# Substitutions in a minibinder against TusB

The target is the sulfurtransferase complex subunit TusB from Oceanospirillaceae.

Target sequence: MSLHTLNKAPSGSSAIQDCLSALQAGDALLLIEDGVYAALDAYSPLFQHAESLAVDCYVLSADTDARGLSTLNPLFKAATYSTFVELSCQHHPVVSWA

Starting minibinder: SLEELIEAIESFYEANGIPEAMKKTYKKIVEDPDKDDEEKKRIVRSNRQAVFDIILRKVSREIEVSKEDKKKAKKKYDKEFDELFEEVKKNN

This is the structural model for those sequences.
């Protein structure tokens, strides 16, 4: 059961579509870097399938803070770098969507 | 330079508690009775690769880094985290 990381914003890349189509039950998703923009309410319809699979969804707080984002889709739990270390051991392999 | 890259990575790791988080996580992996040694090694390798990749991207925004220096830094930290895992195994 994999950890998926996404570092591209939805408006600038097809990476989010590829990432979402690859999700399976028991996977986790972590938004990092510009990928944190996918957690904005405007993009919440994209995550209906991930919700139906009960995928554990996280957003890296260092990256949301750096971008001034504050009101996000509640599907995404805030994560620190320590959270990321734990997730990458709980879910393997780690798959990067860039 | 490589020295600048190493300093930046170490500073980032320390500021974000990475060595402590890795040690704690490795202790849990070592203690897991349901995983064999080969699976534990795969998890450790996947973990350190994922951590290094993200940190390297973050640090590389602020300093100029050659491909050679990235390789040398990766080699250094792969060795250090493998040694940490072996140390955790000995003490458990």
């Amino acid at each position: 059961m994999s950890l998926h990381t996404l570092n591209k914003a939805p408006s600038g890349s097809s990476a989010i579509q590829d990432c979402l189509s690859a999700l399976q039950a028991g996977d986790a998703l972590l938004l990092i870097e510009d990928g944190v923009y996918a957690a904005l309410d405007a993009y919440s319809p994209l995550f209906q399938h991930a919700e139906s699979l009960a995928v554990d969804c996280y957003v890296l707080s260092a990256d949301t803070d750096a971008r001034g984002l504050s009101t996000l889709n509640p599907l995404f739990k805030a994560a620190t770098y320590s959270t990321f270390v734990e997730l990458s051991c709980q879910h393997h392999p780690v798959v990067s969507w860039a | 330079s490589l020295e600048e890259l190493i300093e930046a990575i170490e500073s980032f790791y320390e500021a974000n508690g990475i060595p402590e988080a890795m040690k704690k996580t490795y202790k849990k992996i070592v203690e897991d009775p349901d995983k064999d040694d080969e699976e534990k090694k795969r998890i450790v390798r996947s973990n350190r690769q994922a951590v290094f990749d993200i940190i390297l991207r973050k640090v590389s925004r602020e300093i100029e880094v050659s491909k050679e220096d990235k390789k040398k830094a990766k080699k250094k930290y792969d060795k250090e985290f493998d040694e940490l895992f072996e140390e955790v195994k000995k003490n458990n």

Every structure and every effect on binding described here comes from computational prediction, not from laboratory measurement.

## The target helix bearing Tyr81 and Val85

The first candidate changes binder Ala21 to Tyr and Ser46 to His. Ala21, in helix 2, rests against the target's Ser82 and Val85, while Ser46, in helix 3, only grazes target His92, Pro93 and Val94. When the pair is modeled, the complex is strongly destabilized, and no reliable binding pose emerges. A tyrosine ring may not fit where a methyl group lay against the target helix, though the histidine could also contribute. The starting design remains the parent, the best design so far, on which each candidate is built.

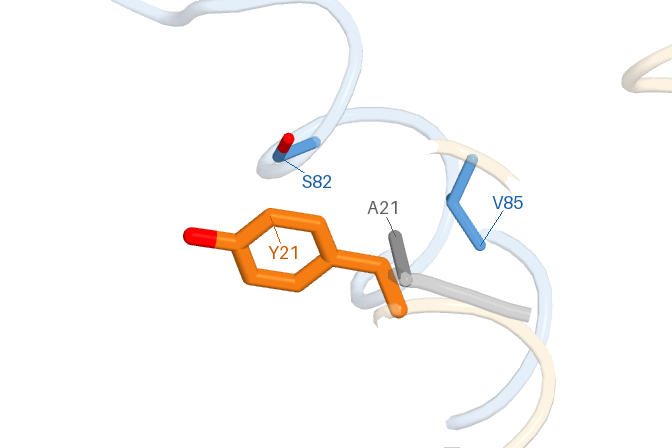
Binder Ala21 to Tyr beside target Ser82 and Val85, with the old side chain gray, the new one orange and target residues blue. Dashes in these pictures mark polar contacts in a single prediction; the text counts only contacts that most of the models share.

Next come Ile18 to Glu and Met22 to Glu. These helix 2 residues touch the target's Tyr81 and Val85, respectively. Carrying both substitutions, the binder is predicted to bind far worse than the parent. Again the model finds no convincing pose. Burying a carboxylate means stripping away its water, and these largely nonpolar partners probably offer little in return.

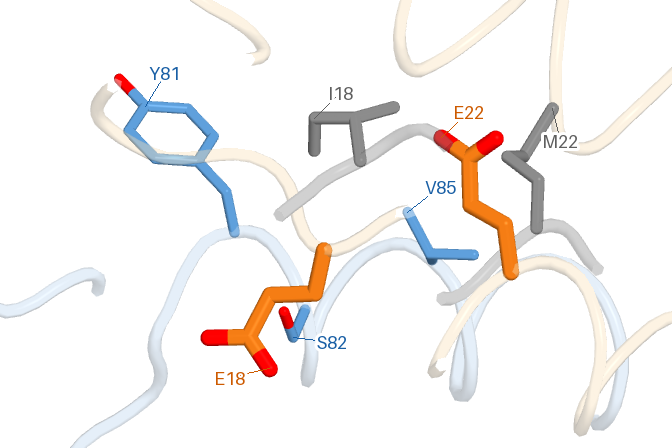
Ile18 to Glu and Met22 to Glu, laid onto the parent's pose near target Tyr81, Ser82 and Val85.

The following candidate pairs Asn16 to Thr with Ile54 to Phe. Asn16, in helix 1, touches target Tyr81 and hydrogen-bonds to Ser82 through a backbone group. Ile54, in helix 3, lies against target Ile32 and Phe84. The predicted binding verdict: improved, so this becomes the parent.

Thr16 keeps the Tyr81 contact without the hydrogen bond, and Phe54 reaches Tyr81 as well as Ile32 and Phe84. Among other shifts, binder Lys28 gains a salt bridge to target Glu86, while Val51 loses touch with Phe84. The larger ring plausibly fills this hydrophobic patch better, although its effect cannot be separated from the threonine's.

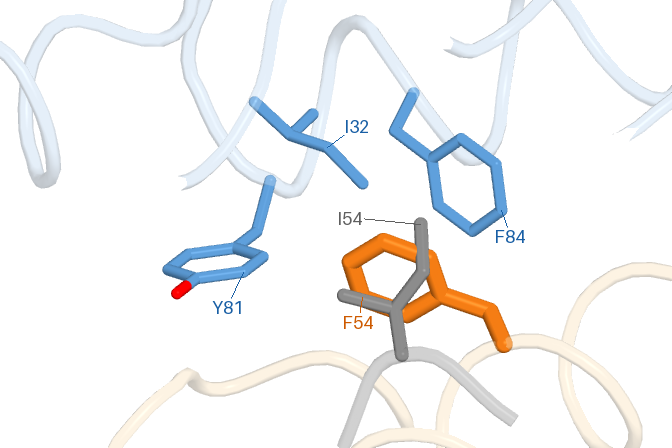
Ile54 to Phe among target Ile32, Tyr81 and Phe84.

Gly17 to Glu and Lys24 to Arg alter a loop position and a helix 2 position, neither in steady contact with the target. When they are modeled, the complex is destabilized. Glu17 now touches target Tyr81 and Ser82, hydrogen-bonding to the latter's backbone, and Arg24 bonds to Ser82 and pairs with Glu86. However, the salt bridges from binder Lys28 to Glu86 and from Lys58 to Glu33 disappear. The loop may also need glycine's unusual backbone freedom. New contacts do not guarantee a net gain.

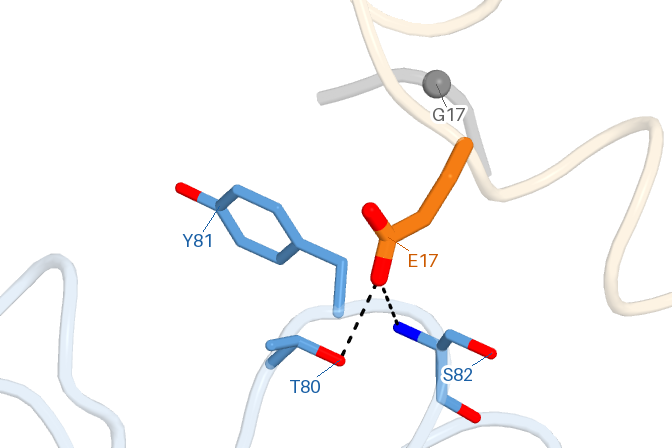
Gly17 to Glu near target Thr80, Tyr81 and Ser82.

## The acidic patch at Glu33 and Asp63, and its surroundings

Another candidate combines Met22 to Lys with Arg57 to Lys. Met22 covers target Val85, and Arg57, in helix 3, hydrogen-bonds to target Ser96. With these two lysines, the binder is expected to bind worse than the parent. Lys57 preserves the hydrogen bond, but Lys22 hardly reaches Val85. That points to position 22, where a charged side chain is probably a poor replacement for methionine.

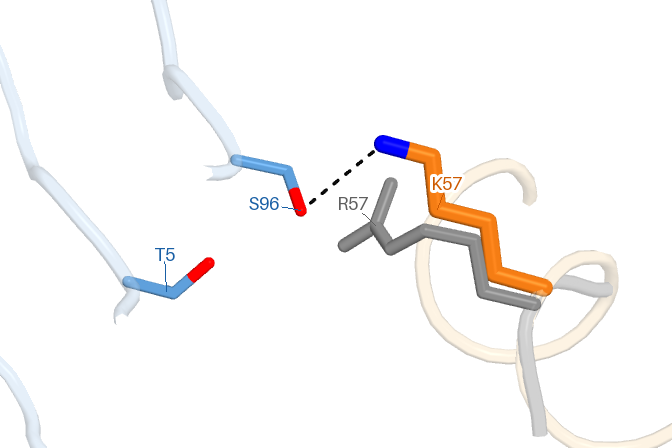
Arg57 to Lys beside target Thr5 and Ser96.

Met22 to Trp, Ile43 to Val and Lys58 to Leu arrive together. Met22 contacts target Val85, Ile43 contacts Cys89, and Lys58 lies along Glu33 and forms a salt bridge with it. The computed verdict on binding: much worsened. With no dependable pose to inspect, the cause is open. Tryptophan may crowd Val85, valine shortens the reach toward Cys89, and leucine cannot pair with an acid.

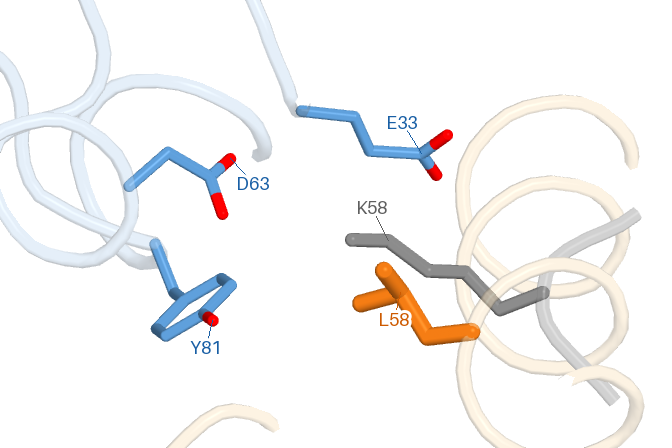
Lys58 to Leu near target Glu33, Asp63 and Tyr81.

Arg61 to Lys is then tried with Phe85 to Tyr. Arg61, in a loop, forms a salt bridge with target Glu33, while the binder's Phe85, in helix 4, has no steady target contact. When both are modeled, the complex is essentially unaffected, and the parent stays. Lys61 keeps the salt bridge and Tyr85 remains out of contact, suggesting that either positive side chain can serve at position 61.

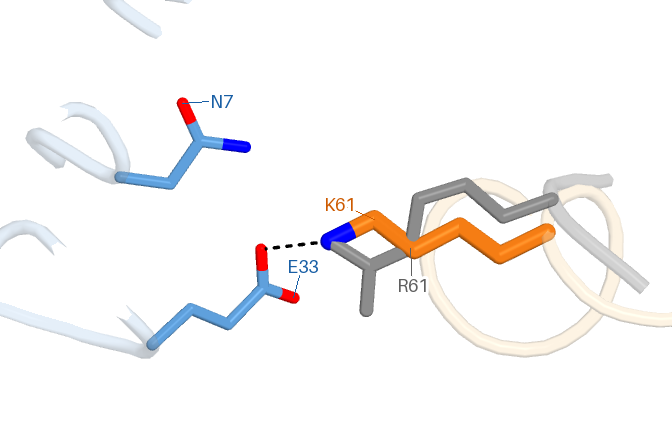
Arg61 to Lys beside target Asn7 and Glu33.

The next substitutions are Ile29 to Val, Ala50 to Leu and Lys58 to Arg. In the parent, Ile29 brushes target Cys89, Ala50 sits against Val94, and Lys58 pairs with Glu33. Carrying all three, the binder is predicted to bind worse than the parent.

Val29 touches Cys89, Leu50 spreads across Phe84, Ser88 and Val94, and Arg58 pairs with Asp63 instead of Glu33. Elsewhere, binder Ile18 loses target Val85, and Ser46 loses a hydrogen bond to His92. The bulkier leucine may nudge the binder out of position, but the contacts single out no cause.

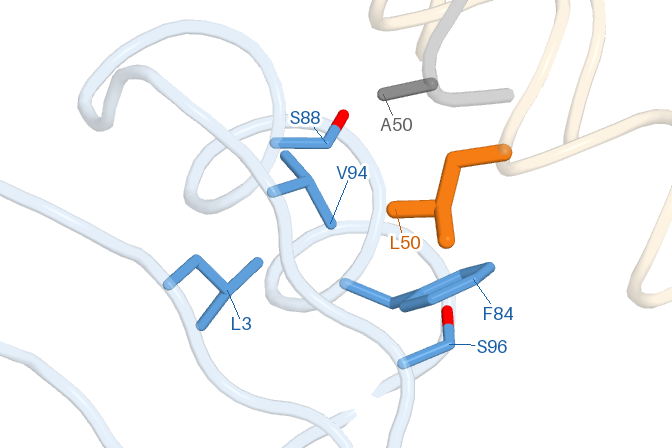
Ala50 to Leu among target Leu3, Phe84, Ser88, Val94 and Ser96.

Asn47 to Arg and Phe54 to Leu both fall in helix 3. Asn47 hydrogen-bonds to target Ser88 and the backbone of Val85 and touches Cys89, while Phe54 spans Ile32, Tyr81 and Phe84. The verdict on predicted binding: sharply worsened. Arg47 still touches Cys89 and bonds to the Ser88 backbone, but Leu54 no longer reaches Ile32. Binder Lys28, Ile43 and Ser46 also lose contacts. A long side chain at 47 and a smaller one at 54 may both disturb the fit.

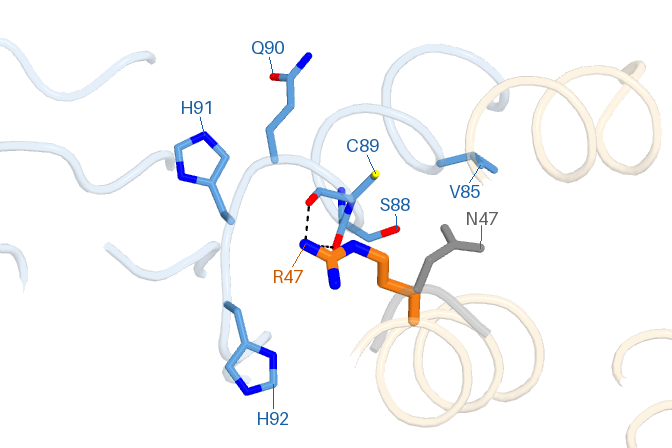
Asn47 to Arg near target Val85, Ser88, Cys89 and His92.

Now Asn47 to Thr joins Arg57 to Asn and Lys58 to Arg. The outgoing Asn47 bonds to target Val85 and Ser88, Arg57 to Ser96, and Lys58 to Glu33. When this set is modeled, the complex is stabilized, and the candidate becomes the parent.

Thr47 nestles against Ser88 and Cys89 without the old hydrogen bonds, and Asn57 makes no steady contact. Arg58 bridges both Glu33 and Asp63 and hydrogen-bonds to Tyr81, as its broad guanidinium group allows. Since Arg58 also appeared in a candidate that scored poorly, any benefit probably depends on its neighbors. Removing Arg57, which paired with Glu33 in that candidate, may leave the acid free for it.

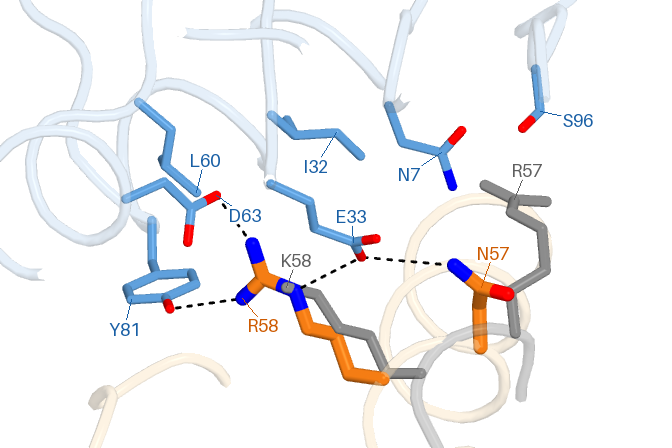
Lys58 to Arg and Arg57 to Asn, with target residues including Glu33, Asp63, Tyr81 and Ser96.

## The flanks of Tyr81

Ile18 to Leu and Phe54 to Met change two residues that touch target Tyr81, with Phe54 also meeting Ile32 and Phe84. Bearing this pair, the binder is expected to bind worse than the parent. Both new residues keep Tyr81, but Met54 loses Ile32, and binder Ala21 slips off Val85. Hydrophobicity alone seems insufficient, perhaps because a flexible chain fills the patch less well than a flat ring.

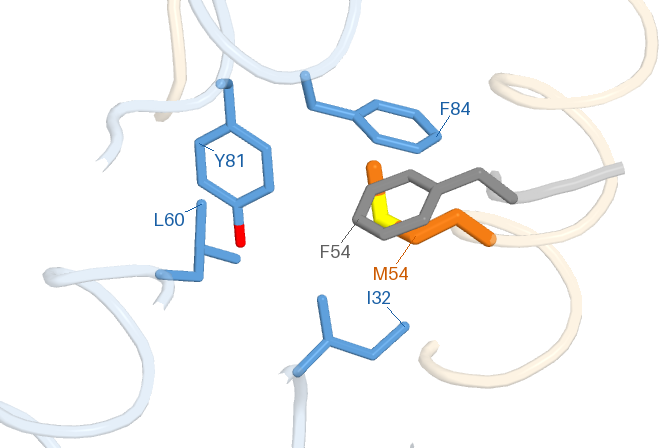
Phe54 to Met among target Ile32, Leu60, Tyr81 and Phe84.

Ile18 to Ala comes with Lys28 to Ser, replacing the residue against target Tyr81 and the salt-bridge partner of Glu86. The modeled binding verdict: greatly worsened. Neither short side chain makes steady contact, and binder Arg58 no longer lies against Glu33. A hydrophobic contact and a charge pair vanish together, so the share of each is unknown.

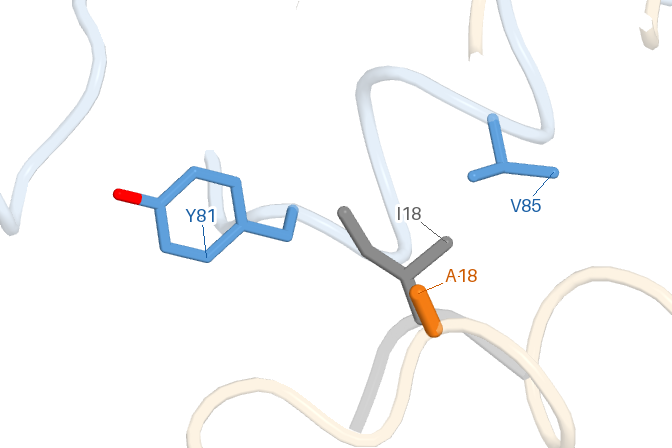
Ile18 to Ala near target Tyr81 and Val85.

## The rim at Cys89 and His92

The next candidate has Ile43 to Lys and Ser66 to Thr. Ile43, in helix 3, touches target Cys89, and Ser66 lies in a loop with no steady target contact. When the two are modeled, the complex is stabilized, making this the new parent.

Lys43 hydrogen-bonds to the backbone of Cys89, although binder Ser46 loses its bond to His92. Thr66 stays out of contact, so the lysine is the likelier contributor. Cys89 lies at the end of a target helix, where exposed carbonyl oxygens can welcome a positive hydrogen-bond donor.

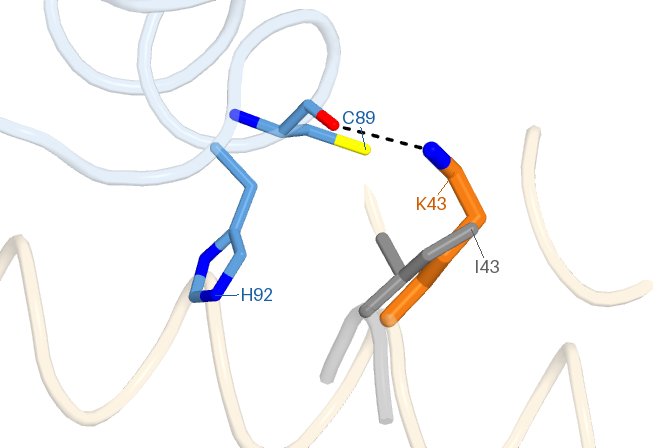
Ile43 to Lys beside target Cys89 and His92.

Ile29 to Leu, Thr47 to Val and Arg58 to Tyr follow. Ile29 touches target Cys89, Thr47 touches Ser88 and Cys89, and Arg58 pairs with Glu33 and Asp63. Carrying these, the binder is predicted to bind worse than the parent. Leu29 and Val47 keep Cys89, but Val47, lacking threonine's hydroxyl, loses Ser88. Tyr58 leans on Glu33 and hydrogen-bonds to Asp63, yet a neutral ring cannot form salt bridges, which is a likely cost.

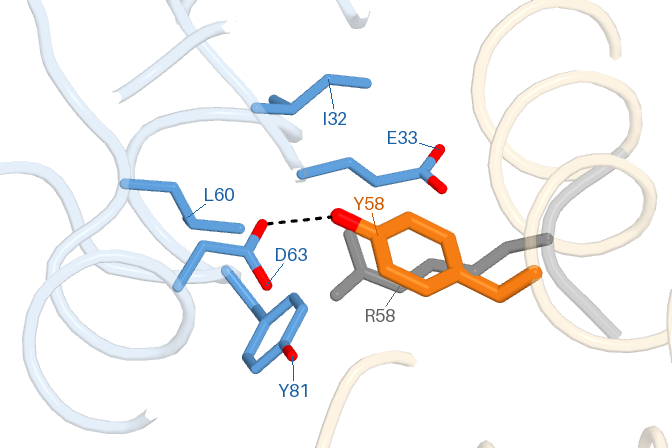
Arg58 to Tyr near target Ile32, Glu33, Leu60, Asp63 and Tyr81.

Lys24 to Arg returns, this time with Ser46 to Asn. Lys24 has no steady target contact, and Ser46 just skims target His92. The predicted binding verdict: steady, so the parent is retained. Arg24 hydrogen-bonds to Ser82 and Asn46 settles against His92, but such peripheral contacts apparently add little. The arginine seems tolerated here, which casts suspicion on Glu17 in the earlier pairing.

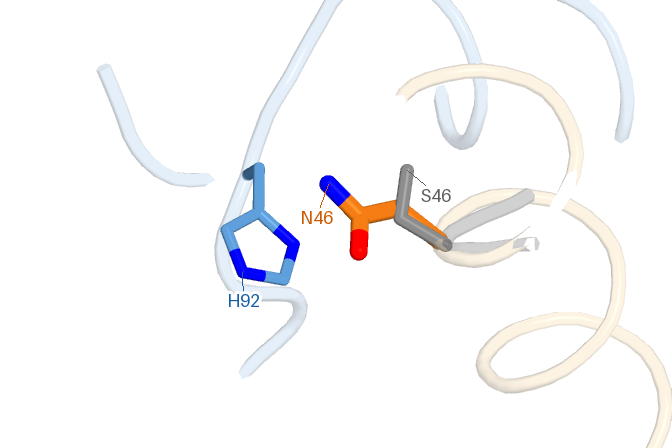
Ser46 to Asn beside target His92.

## The surface around Phe84 and Val85

Val51 to Gln and Phe54 to Val alter adjacent turns of helix 3. Val51 contacts target Phe84 and Val85, and Phe54 contacts Ile32, Tyr81 and Phe84. When this pair is modeled, the complex is strongly destabilized. Gln51 makes only glancing contact with Phe84, and Val54 loses Tyr81. A polar amide and a shortened side chain probably leave this nonpolar surface poorly covered.

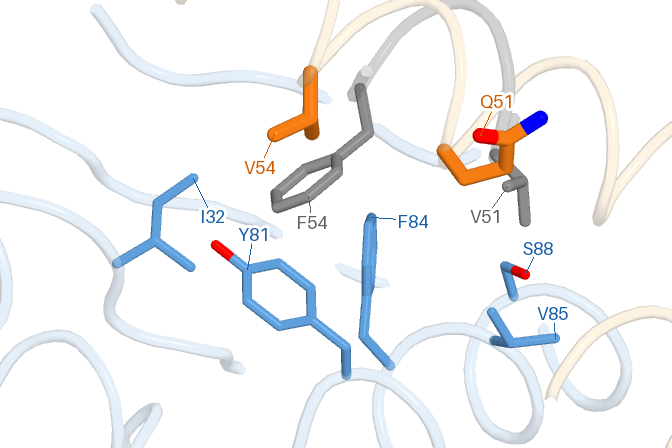
Phe54 to Val and Val51 to Gln among target Ile32, Tyr81, Phe84, Val85 and Ser88.

Another candidate carries Ala21 to Leu, Phe54 to Gly and Arg61 to Ala. Ala21 touches target Ser82 and Val85, Phe54 fills the patch beside Phe84, and Arg61 pairs with Glu33. So altered, the binder is expected to bind far worse than the parent. Leu21 adds contact with Tyr81, but Gly54 scarcely meets Phe84 and Ala61 gives up the salt bridge. Glycine likely leaves a cavity and may also loosen the helix.

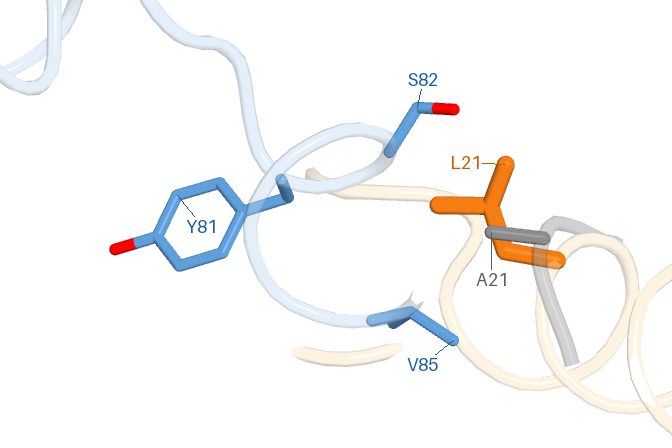
Ala21 to Leu beside target Tyr81, Ser82 and Val85.

Ala21 to Asn is combined with Thr25 to Met and Arg58 to Tyr. Ala21 meets target Ser82 and Val85, Thr25 meets Val85 and Cys89, and Arg58 bridges Glu33 and Asp63. The computed binding verdict: much worsened. Asn21 keeps its neighbors and Met25 adds Glu86, while Tyr58 again trades the salt bridges for packing and a hydrogen bond to Asp63. The drop exceeds that of the earlier Tyr58 candidate, so extra bulk on helix 2 may add to the cost.

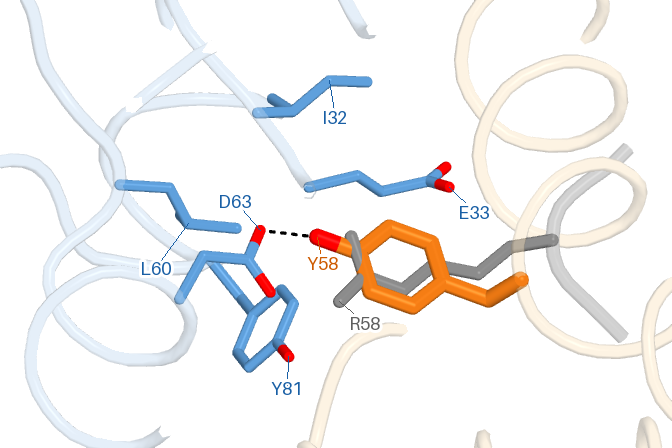
Arg58 to Tyr with target Ile32, Glu33, Leu60, Asp63 and Tyr81.

## The interface as a whole

The best design is the parent that gained Lys43 and Thr66. It carries Asn16 to Thr, Ile43 to Lys, Asn47 to Thr, Ile54 to Phe, Arg57 to Asn, Lys58 to Arg and Ser66 to Thr. It is predicted to bind far better than the starting design, with a confidently modeled interface.

Final minibinder: SLEELIEAIESFYEATGIPEAMKKTYKKIVEDPDKDDEEKKRKVRSTRQAVFDFILNRVSREIEVTKEDKKKAKKKYDKEFDELFEEVKKNN

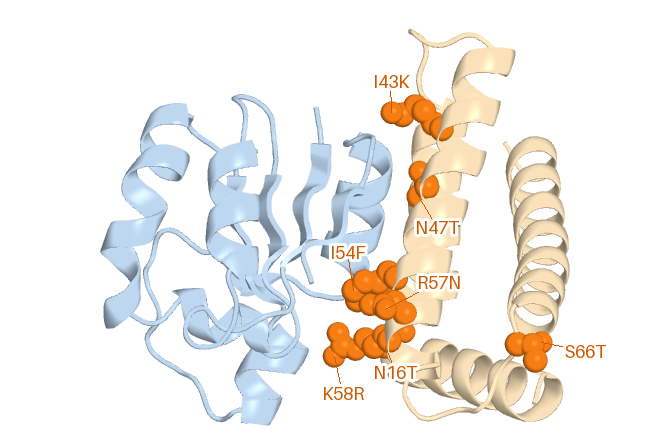
The final complex, with the target pale blue, the binder pale orange and side chains that differ from the start as orange spheres.

Because substitutions came in groups, preferences at single positions are inferences. The predictions favor nonpolar cover for the target's Ile32, Tyr81, Phe84 and Val85. That means an aromatic ring at binder position 54, supported by Ile18, Met22 and Val51, with Phe12 and Thr16 also against Tyr81. They favor compact residues where the binder comes close: alanine at 21 and 50, and threonine at 25 and 47.

Around this core, they favor positive side chains: arginine at 58 for target Glu33 and Asp63, arginine or lysine at 61 for Glu33, lysine at 28 for Glu86, and lysine at 43 for the Cys89 backbone. They weigh against charge at 18 or 22, bulk at 21, smaller residues at 54, a neutral residue at 58, and probably replacing Gly17.